# Substitutions in a nanobody against a Photorhabdus gp18 domain protein

The target is a cyanophage baseplate Pam3 plug gp18 domain-containing protein from Photorhabdus, and the binder is a 121-residue nanobody. Every structure and change in binding described here is predicted, not measured.

Target sequence: MAGIVEIPLSPINQQFDVQLDGINYKMKLIWRDIAGWILDIMTSDSEPIVTGLPLIFGANLLEQYRHLGFNGSLIFYGDINQEKPLRSNLGEEDKLYFITN

Starting design: QWQLVESGGGLVQAGGSLRLSCTASGFTSYIALMGWYRQTAGNEREWVALIFRRGDTLYADSVKGRFTISRDNAKNTVYLQMNSLKPEDTAVYYCTALERNRPTGESRQYWGQGTPVTVSS

Modelled complex:
Amino acid sequence: MAGIVEIPLSPINQQFDVQLDGINYKMKLIWRDIAGWILDIMTSDSEPIVTGLPLIFGANLLEQYRHLGFNGSLIFYGDINQEKPLRSNLGEEDKLYFITN
Amino acid sequence: QWQLVESGGGLVQAGGSLRLSCTASGFTSYIALMGWYRQTAGNEREWVALIFRRGDTLYADSVKGRFTISRDNAKNTVYLQMNSLKPEDTAVYYCTALERNRPTGESRQYWGQGTPVTVSS
């Protein structure tokens, strides 16, 4: 199913269920003072798939994990021209997109 | 009454070039990104190129180095320059836009009618 989905986020530490191209996952986001927002992706049963992904702008966050069966690209993008994400910008100015083929 | 109007498709020989355009109008919220998908016969649509609000671009691996997406903000128009075309680029090309409602954070994806591109060998 082709499309672009914004994964709704808030500027708080959070864990939630999300469906990416028909497959259910859990995502966890934790703010780290130096590293910024850190993403973990887990199975629906909370088994780890990818841990410790920093949300950096512009690149496919899943590029090095294509072998794990993700059918799409995970892109973090901010509307404001800045080098690093701010904690408070998550979900409004800084957005997480999943782009399926 | 929103609209996405594509133009520029057609028939071209392999190795040739085409430039697609898409003009957006009538959207009430801001457009976070625009771009192009394509659909070959018997397959699902696949993304080709995207351009974000600030001008950053993304390309599918299959078109990197051959296609360039650009935008003219004054005309509210997005272009796809397709060079070094191959028969496998034959598809219906769809303009797309992602509209975002700032207060709610909700996003909605819109599609044009499609413009056919045929690349003959």
């Amino acid at each position: 199913m082709a499309g672009i989905v914004e994964i709704p986020l808030s500027p708080i530490n959070q864990q939630f269920d999300v469906q990416l191209d028909g497959i259910n996952y859990k995502m966890k986001l934790i703010w780290r003072d130096i590293a910024g927002w850190i993403l973990d992706i887990m199975t629906s049963d909370s088994e780890p798939i990818v841990t410790g992904l920093p949300l950096i702008f512009g690149a496919n966050l899943l590029e090095q994990y294509r072998h794990l069966g993700f059918n799409g690209s995970l892109i973090f993008y901010g509307d404001i021209n800045q080098e690093k994400p701010l904690r408070s910008n998550l979900g409004e100015e800084d957005k997480l997109y999943f782009i399926t083929n | 009454q929103w609209q996405l109007v594509e133009s520029g498709g057609g028939l071209v020989q392999a190795g040739g070039s085409l430039r697609l355009s898409c003009t957006a109008s009538g959207f009430t919220s801001y457009i976070a990104l625009m771009g192009w998908y394509r659909q070959t016969a018997g397959n699902e649509r696949e993304w080709v190129a995207l351009i974000f609000r600030r001008g950053d671009t993304l390309y599918a691996d299959s078109v990197k180095g051959r296609f360039t997406i650009s935008r003219d903000n004054a005309k509210n128009t997005v272009y796809l320059q397709m060079n070094s075309l191959k028969p496998e680029d034959t598809a219906v090309y769809y303009c797309t836009a992602l509209e975002r409602n700032r207060p709610t954070g909700e996003s909605r994806q819109y599609w044009g009618q499609g413009t056919p591109v045929t690349v003959s060998s």

Numbering runs sequentially along each chain rather than following an antibody scheme.

The nanobody uses both its framework and its three variable loops, the CDRs. Its Leu33, Tyr37, Trp47, Leu50, Phe52, Leu58 and Leu98 cover a hydrophobic strand surface that includes target Ile4, Ile75, Tyr77, Tyr97 and Ile99. Nearby, CDR3 arginines reach target Glu6, Glu92 and Glu93. Each round modifies the baseline, meaning the best design so far.

## Round 1: Arg100 to Gln, Gln109 to Tyr

In CDR3, Arg100 forms salt bridges with target Glu6 and Glu92, while Gln109 hydrogen-bonds to the backbone of target Ile4. Calculations indicate that these substitutions strongly disfavor complex formation. No reliable binding arrangement emerges. Lost charge pairing and the bulk of tyrosine could both contribute.

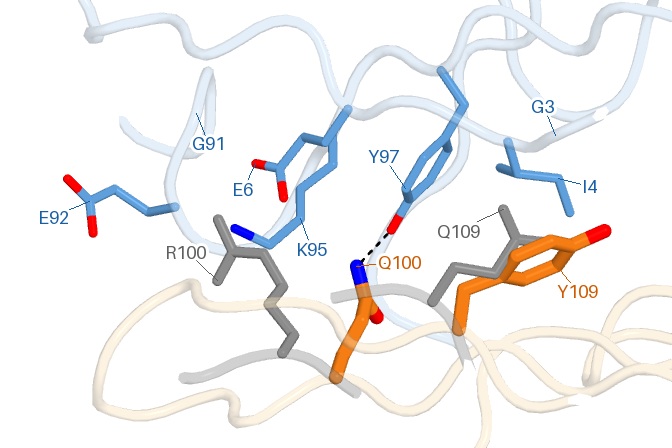
Arg100 to Gln and Gln109 to Tyr near target Ile4, Glu6 and Glu92, with old side chains gray, new ones orange and target residues blue. Dashes in these pictures mark polar contacts in a single prediction; some don't hold up in repeat predictions, and the text doesn't count them.

## Round 2: Arg100 to Asp, Ser107 to His

Both original CDR3 residues engage target Glu6, the serine through a hydrogen bond. The predicted outcome for binding is a decline. His107 keeps that bond, but Asp100 only grazes target Lys95. An acid probably suits this glutamate-rich patch poorly, although neither substitution is isolated.

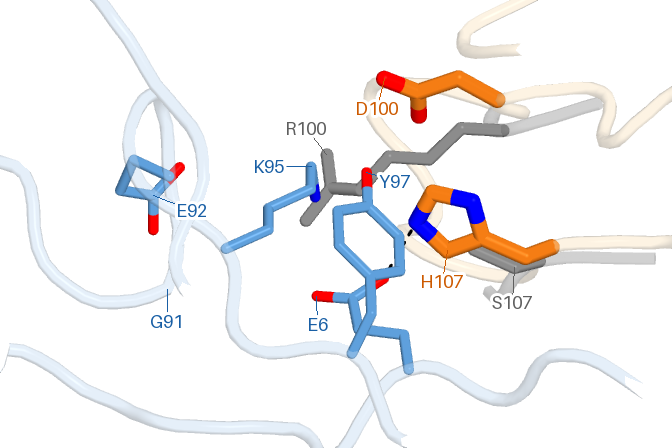
Arg100 to Asp and Ser107 to His near target Glu6, Glu92 and Lys95.

## Round 3: Phe52 to Asn, Gln109 to Val

Phe52 in CDR2 rests against target Tyr77 and Tyr97, and Gln109 lies along target Gly3 and Ile4. With both substitutions included, the binder is expected to underperform the baseline. Asn52 loses Tyr97, while Val109 touches Ile4 without the backbone hydrogen bond. Either loss could explain the result.

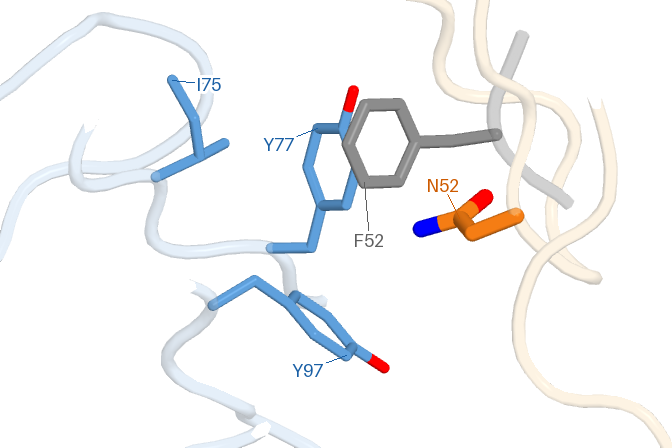
Phe52 to Asn near target Ile75, Tyr77 and Tyr97.

## Round 4: Phe52 to Ile, Arg100 to Glu

This pair replaces the ring against the target's tyrosines and the charge facing its glutamates. The variant is predicted to bind far less avidly than the baseline. It cannot be placed confidently on the target. Repulsion of Glu100 by the acidic patch is plausible, perhaps compounded by poorer packing.

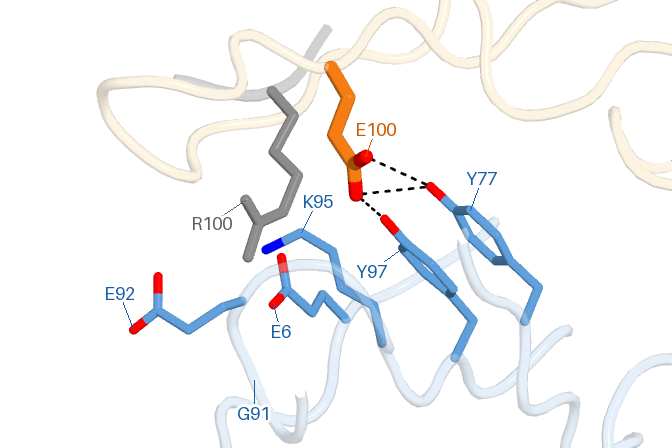
Arg100 to Glu near target Glu6, Glu92 and Lys95.

## Round 5: Asp56 to Ile

Asp56 in CDR2 touches target Tyr77 and hydrogen-bonds to it. In the model, the variant behaves as a compromised binder. Ile56 keeps the contact without the bond, which may leave the tyrosine hydroxyl short of a partner. CDR3 also loses salt bridges to target Glu92 and Glu93.

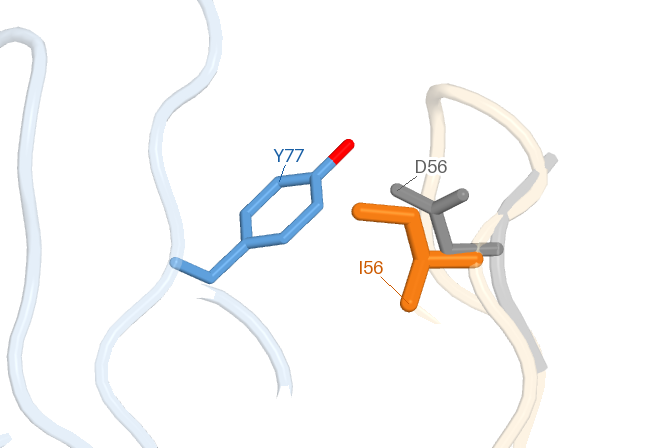
Asp56 to Ile beside target Tyr77.

## Round 6: Tyr30 to Lys, Ser107 to His

Tyr30 in CDR1 hydrogen-bonds to target Asp79, as Ser107 does to target Glu6. Calculations indicate that the pair disfavors complex formation. Lys30 finds no lasting partner, His107 only brushes the target, and binder Arg100 loses its salt bridge to Glu6. Reduced engagement of that glutamate may be the cost.

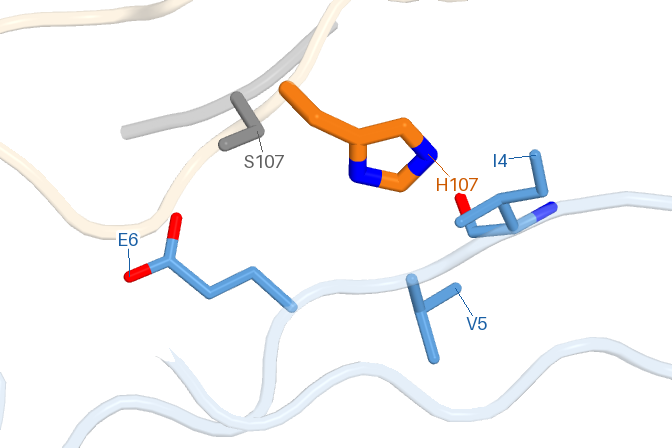
Ser107 to His near target Ile4, Val5 and Glu6.

## Round 7: Ala32 to Asn, Asp56 to Gly

Ala32 in CDR1 scarcely reaches target Tyr97, while Asp56 bonds to target Tyr77. The predicted outcome is an improvement, and both substitutions enter the baseline.

Asn32 hydrogen-bonds to target Glu6 and packs against target Lys95 and Tyr97. Gly56 makes little contact, but the backbone of binder Thr57 now bonds to Tyr77. Asparagine may add useful contacts while that backbone compensates for the missing aspartate, though the two contributions cannot be separated.

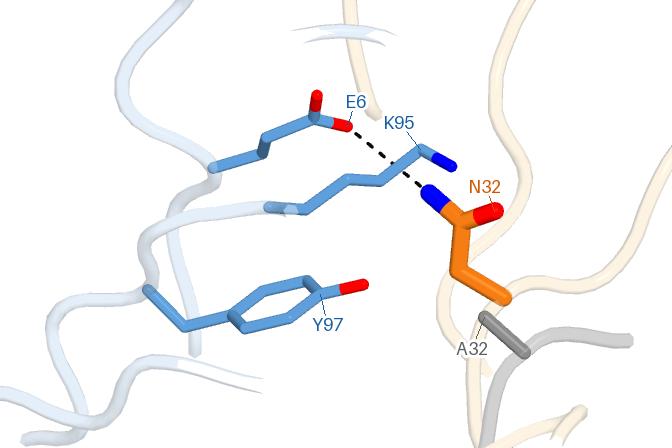
Ala32 to Asn near target Glu6, Lys95 and Tyr97.

## Round 8: Leu58 to Val, Leu98 to Asp

Leu58 in CDR2 contacts target Ile75, and Leu98 in CDR3 covers target Ile4 and Tyr97. The variant is expected to bind much less avidly than the baseline. No dependable structure of the complex results. Burying a charge against hydrophobic residues is a likely penalty, and shortening Leu58 may add to it.

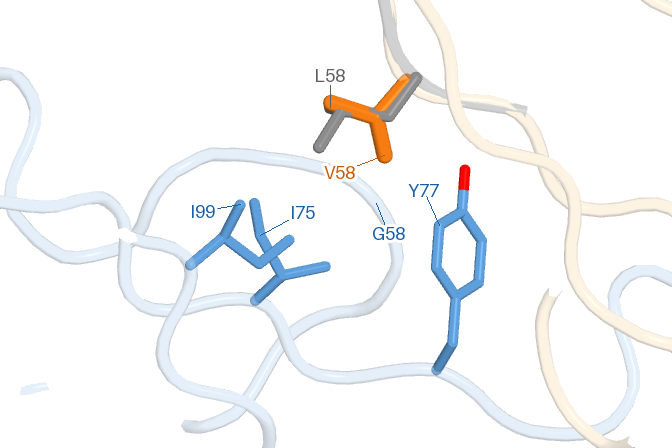
Leu58 to Val, overlaid on the earlier design's pose, near target Ile75 and Tyr77.

## Round 9: Leu33 to Pro, Leu58 to Ile

Leu33 in CDR1 spans target Ile4 and Tyr97, while Leu58 meets target Ile75. The modelled variant behaves as a severely compromised binder. Pro33 keeps only Tyr97, Ile58 touches target Ile75 and Tyr77, and binder Asn32 loses target Lys95. These modest shifts hardly explain the drop. Proline, which restricts the backbone and lacks an amide hydrogen, may distort CDR1.

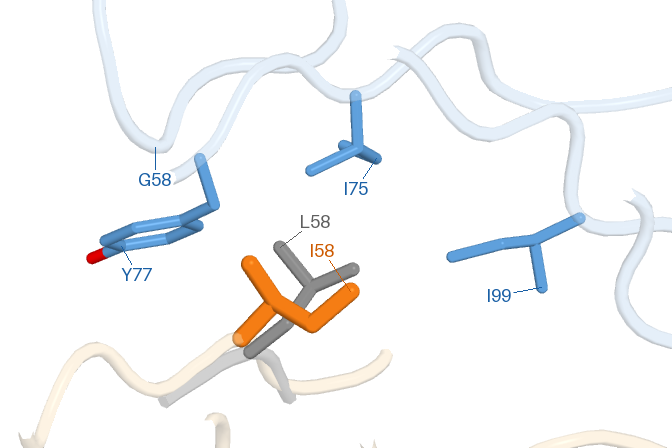
Leu58 to Ile near target Ile75 and Tyr77.

## Round 10: Leu58 to Gln

Here the leucine against target Ile75 changes alone. With glutamine in place, the binder is predicted to underperform the baseline. Gln58 retains that contact and adds a hydrogen bond to the backbone of target Gly58. The new bond probably fails to repay the cost of stripping water from a polar amide.

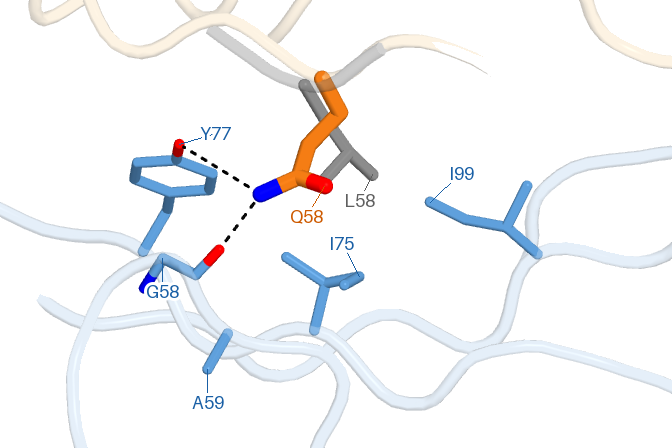
Leu58 to Gln near target Gly58 and Ile75.

## Round 11: Arg54 to Asn, Gly55 to Val

In CDR2, Arg54 lies against target Gly78 and Asp79 and pairs with target Glu93, while Gly55 grazes target Ile80. Calculations indicate that these substitutions disfavor complex formation. Val55 packs against Ile80, but Asn54 has no stable contact. Arginine's interactions may go uncompensated, or valine may strain a turn suited to glycine.

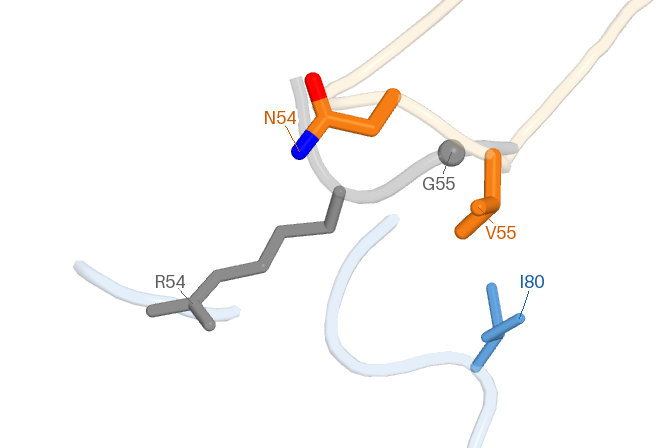
Arg54 to Asn and Gly55 to Val near target Ile80, with the old binder overlaid on the new pose.

## Round 12: Glu99 to Val

Glu99 in CDR3 has no persistent target contact. The predicted outcome is essentially no change, and the baseline stays. Val99 is equally unengaged, which probably explains the tolerance.

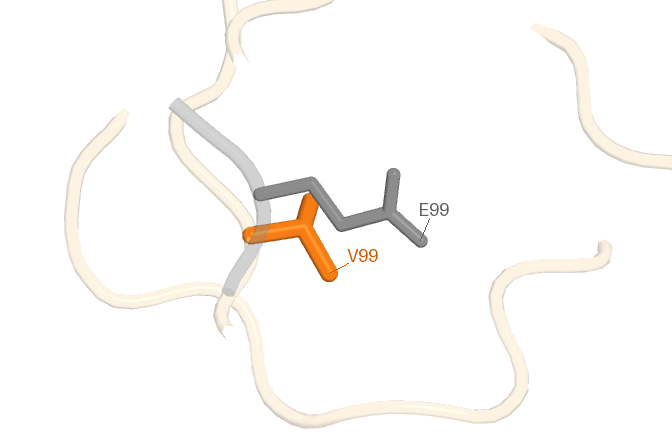
Glu99 to Val, with no target residue close enough to draw.

## Round 13: Gln109 to Lys

Gln109 packs along target Gly3 and Ile4, bonding to the latter's backbone. With lysine included, the binder is expected to fall far below the baseline. Lys109 leaves Ile4 and bonds to the backbone of target Ala2, while binder Thr57 loses its bond to target Tyr77. Glutamine's neutral amide, able to donate and accept hydrogen bonds, seems particularly suited to this strand.

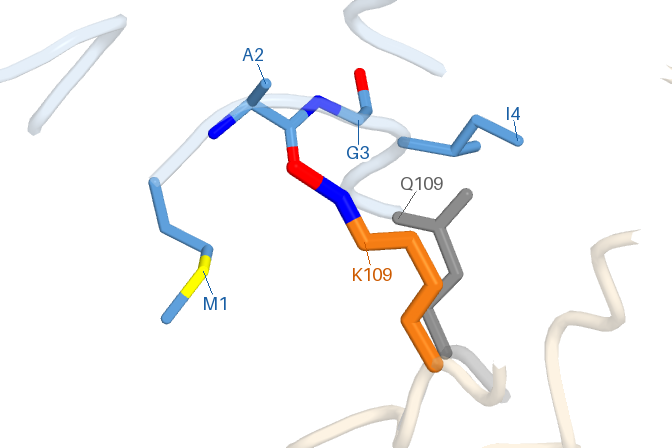
Gln109 to Lys near target Ala2, Gly3 and Ile4.

## Round 14: Phe52 to His, Leu58 to Arg

Together, the original CDR2 residues cover target Ile75, Tyr77 and Tyr97. The variant is predicted to bind far less avidly than the baseline. Its placement is too uncertain to assign contacts, but both substitutions bring polarity to a surface that apparently prefers hydrophobic partners.

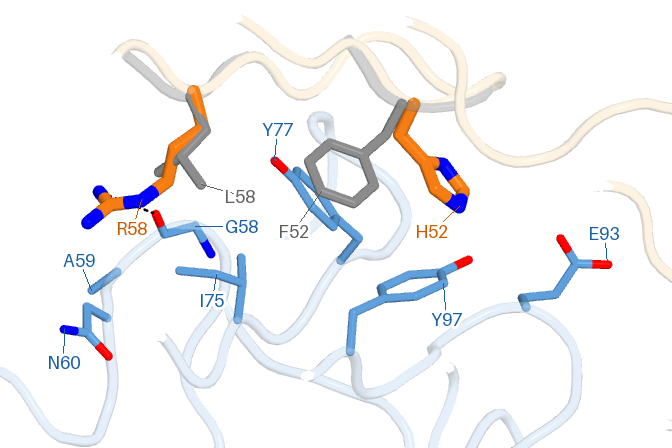
Phe52 to His and Leu58 to Arg near target Ile75, Tyr77 and Tyr97.

## Round 15: Leu33 to Val

Binder Leu33 touches target Ile4 and Tyr97. In the model, the variant behaves as an improved binder, and it becomes the baseline. Val33 keeps only Tyr97, and binder Arg100 loses some packing, so contacts do not explain the gain. Valine favors extended backbones and may support the local shape in a way proline cannot.

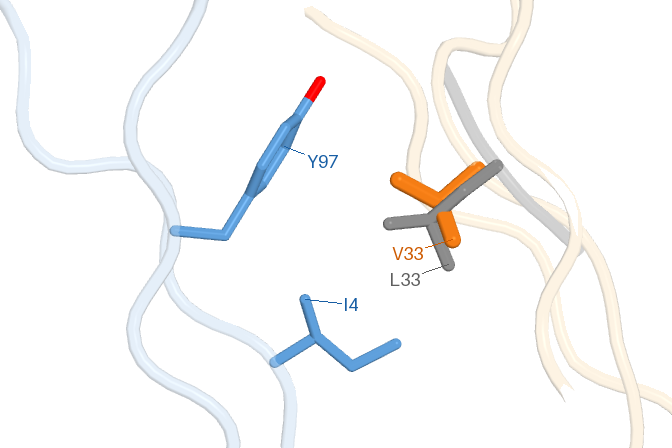
Leu33 to Val near target Ile4 and Tyr97.

## Round 16: Tyr30 to Glu, Arg54 to Gly

In this baseline, Tyr30 has no lasting target contact, while Arg54 forms salt bridges with target Asp79 and Glu93. Calculations indicate that the pair favors complex formation, and both substitutions are kept.

Glu30 lightly touches target Lys95, and Gly54 makes a backbone-to-backbone hydrogen bond with target Ile80. Glycine's flexibility may let the loops fit together, and glutamate may weakly attract the lysine. Neither can be credited alone.

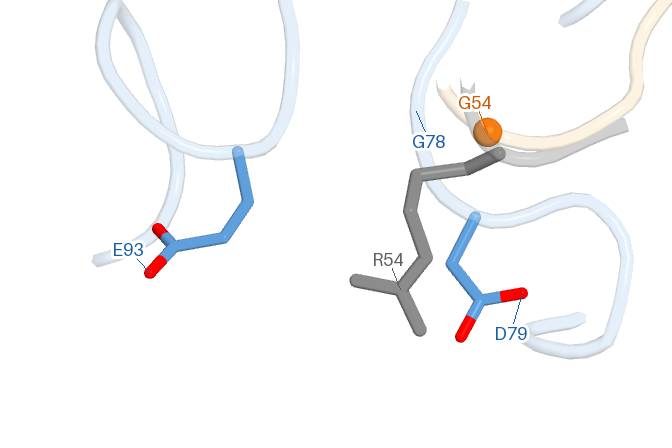
Arg54 to Gly near target Gly78, Asp79 and Glu93.

## What the target wants from a binder

The best design carries Tyr30 to Glu, Ala32 to Asn, Leu33 to Val, Arg54 to Gly and Asp56 to Gly. It is predicted to bind far better than the starting design, through a confidently modelled interface.

Final design: QWQLVESGGGLVQAGGSLRLSCTASGFTSEINVMGWYRQTAGNEREWVALIFRGGGTLYADSVKGRFTISRDNAKNTVYLQMNSLKPEDTAVYYCTALERNRPTGESRQYWGQGTPVTVSS

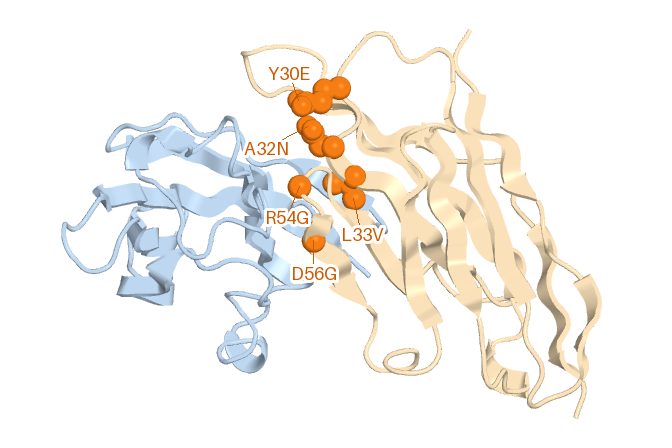
The final complex, with the target pale blue, the binder pale orange and substituted side chains as orange spheres.

The predictions favor a hydrophobic center, with binder Val33, Phe52, Leu58 and Leu98 against the target's strands. Binder Tyr37, Trp47 and Leu50 also pack there, although no round tests them. Around this center, they favor positively charged Arg100 facing target Glu6 and Glu92, and the Gln109 amide at the backbone of target Ile4. Asn32 with Gly56, and Glu30 with Gly54, are favored as pairs, each accompanied by a new hydrogen bond from the CDR2 backbone.

The predictions argue against acids at binder position 100, polar or charged residues at 52, 58 and 98, proline at 33 and replacement of Gln109, though much of this evidence comes from paired substitutions. A new hydrogen bond does not by itself improve predicted binding, so each side chain should also suit its surroundings.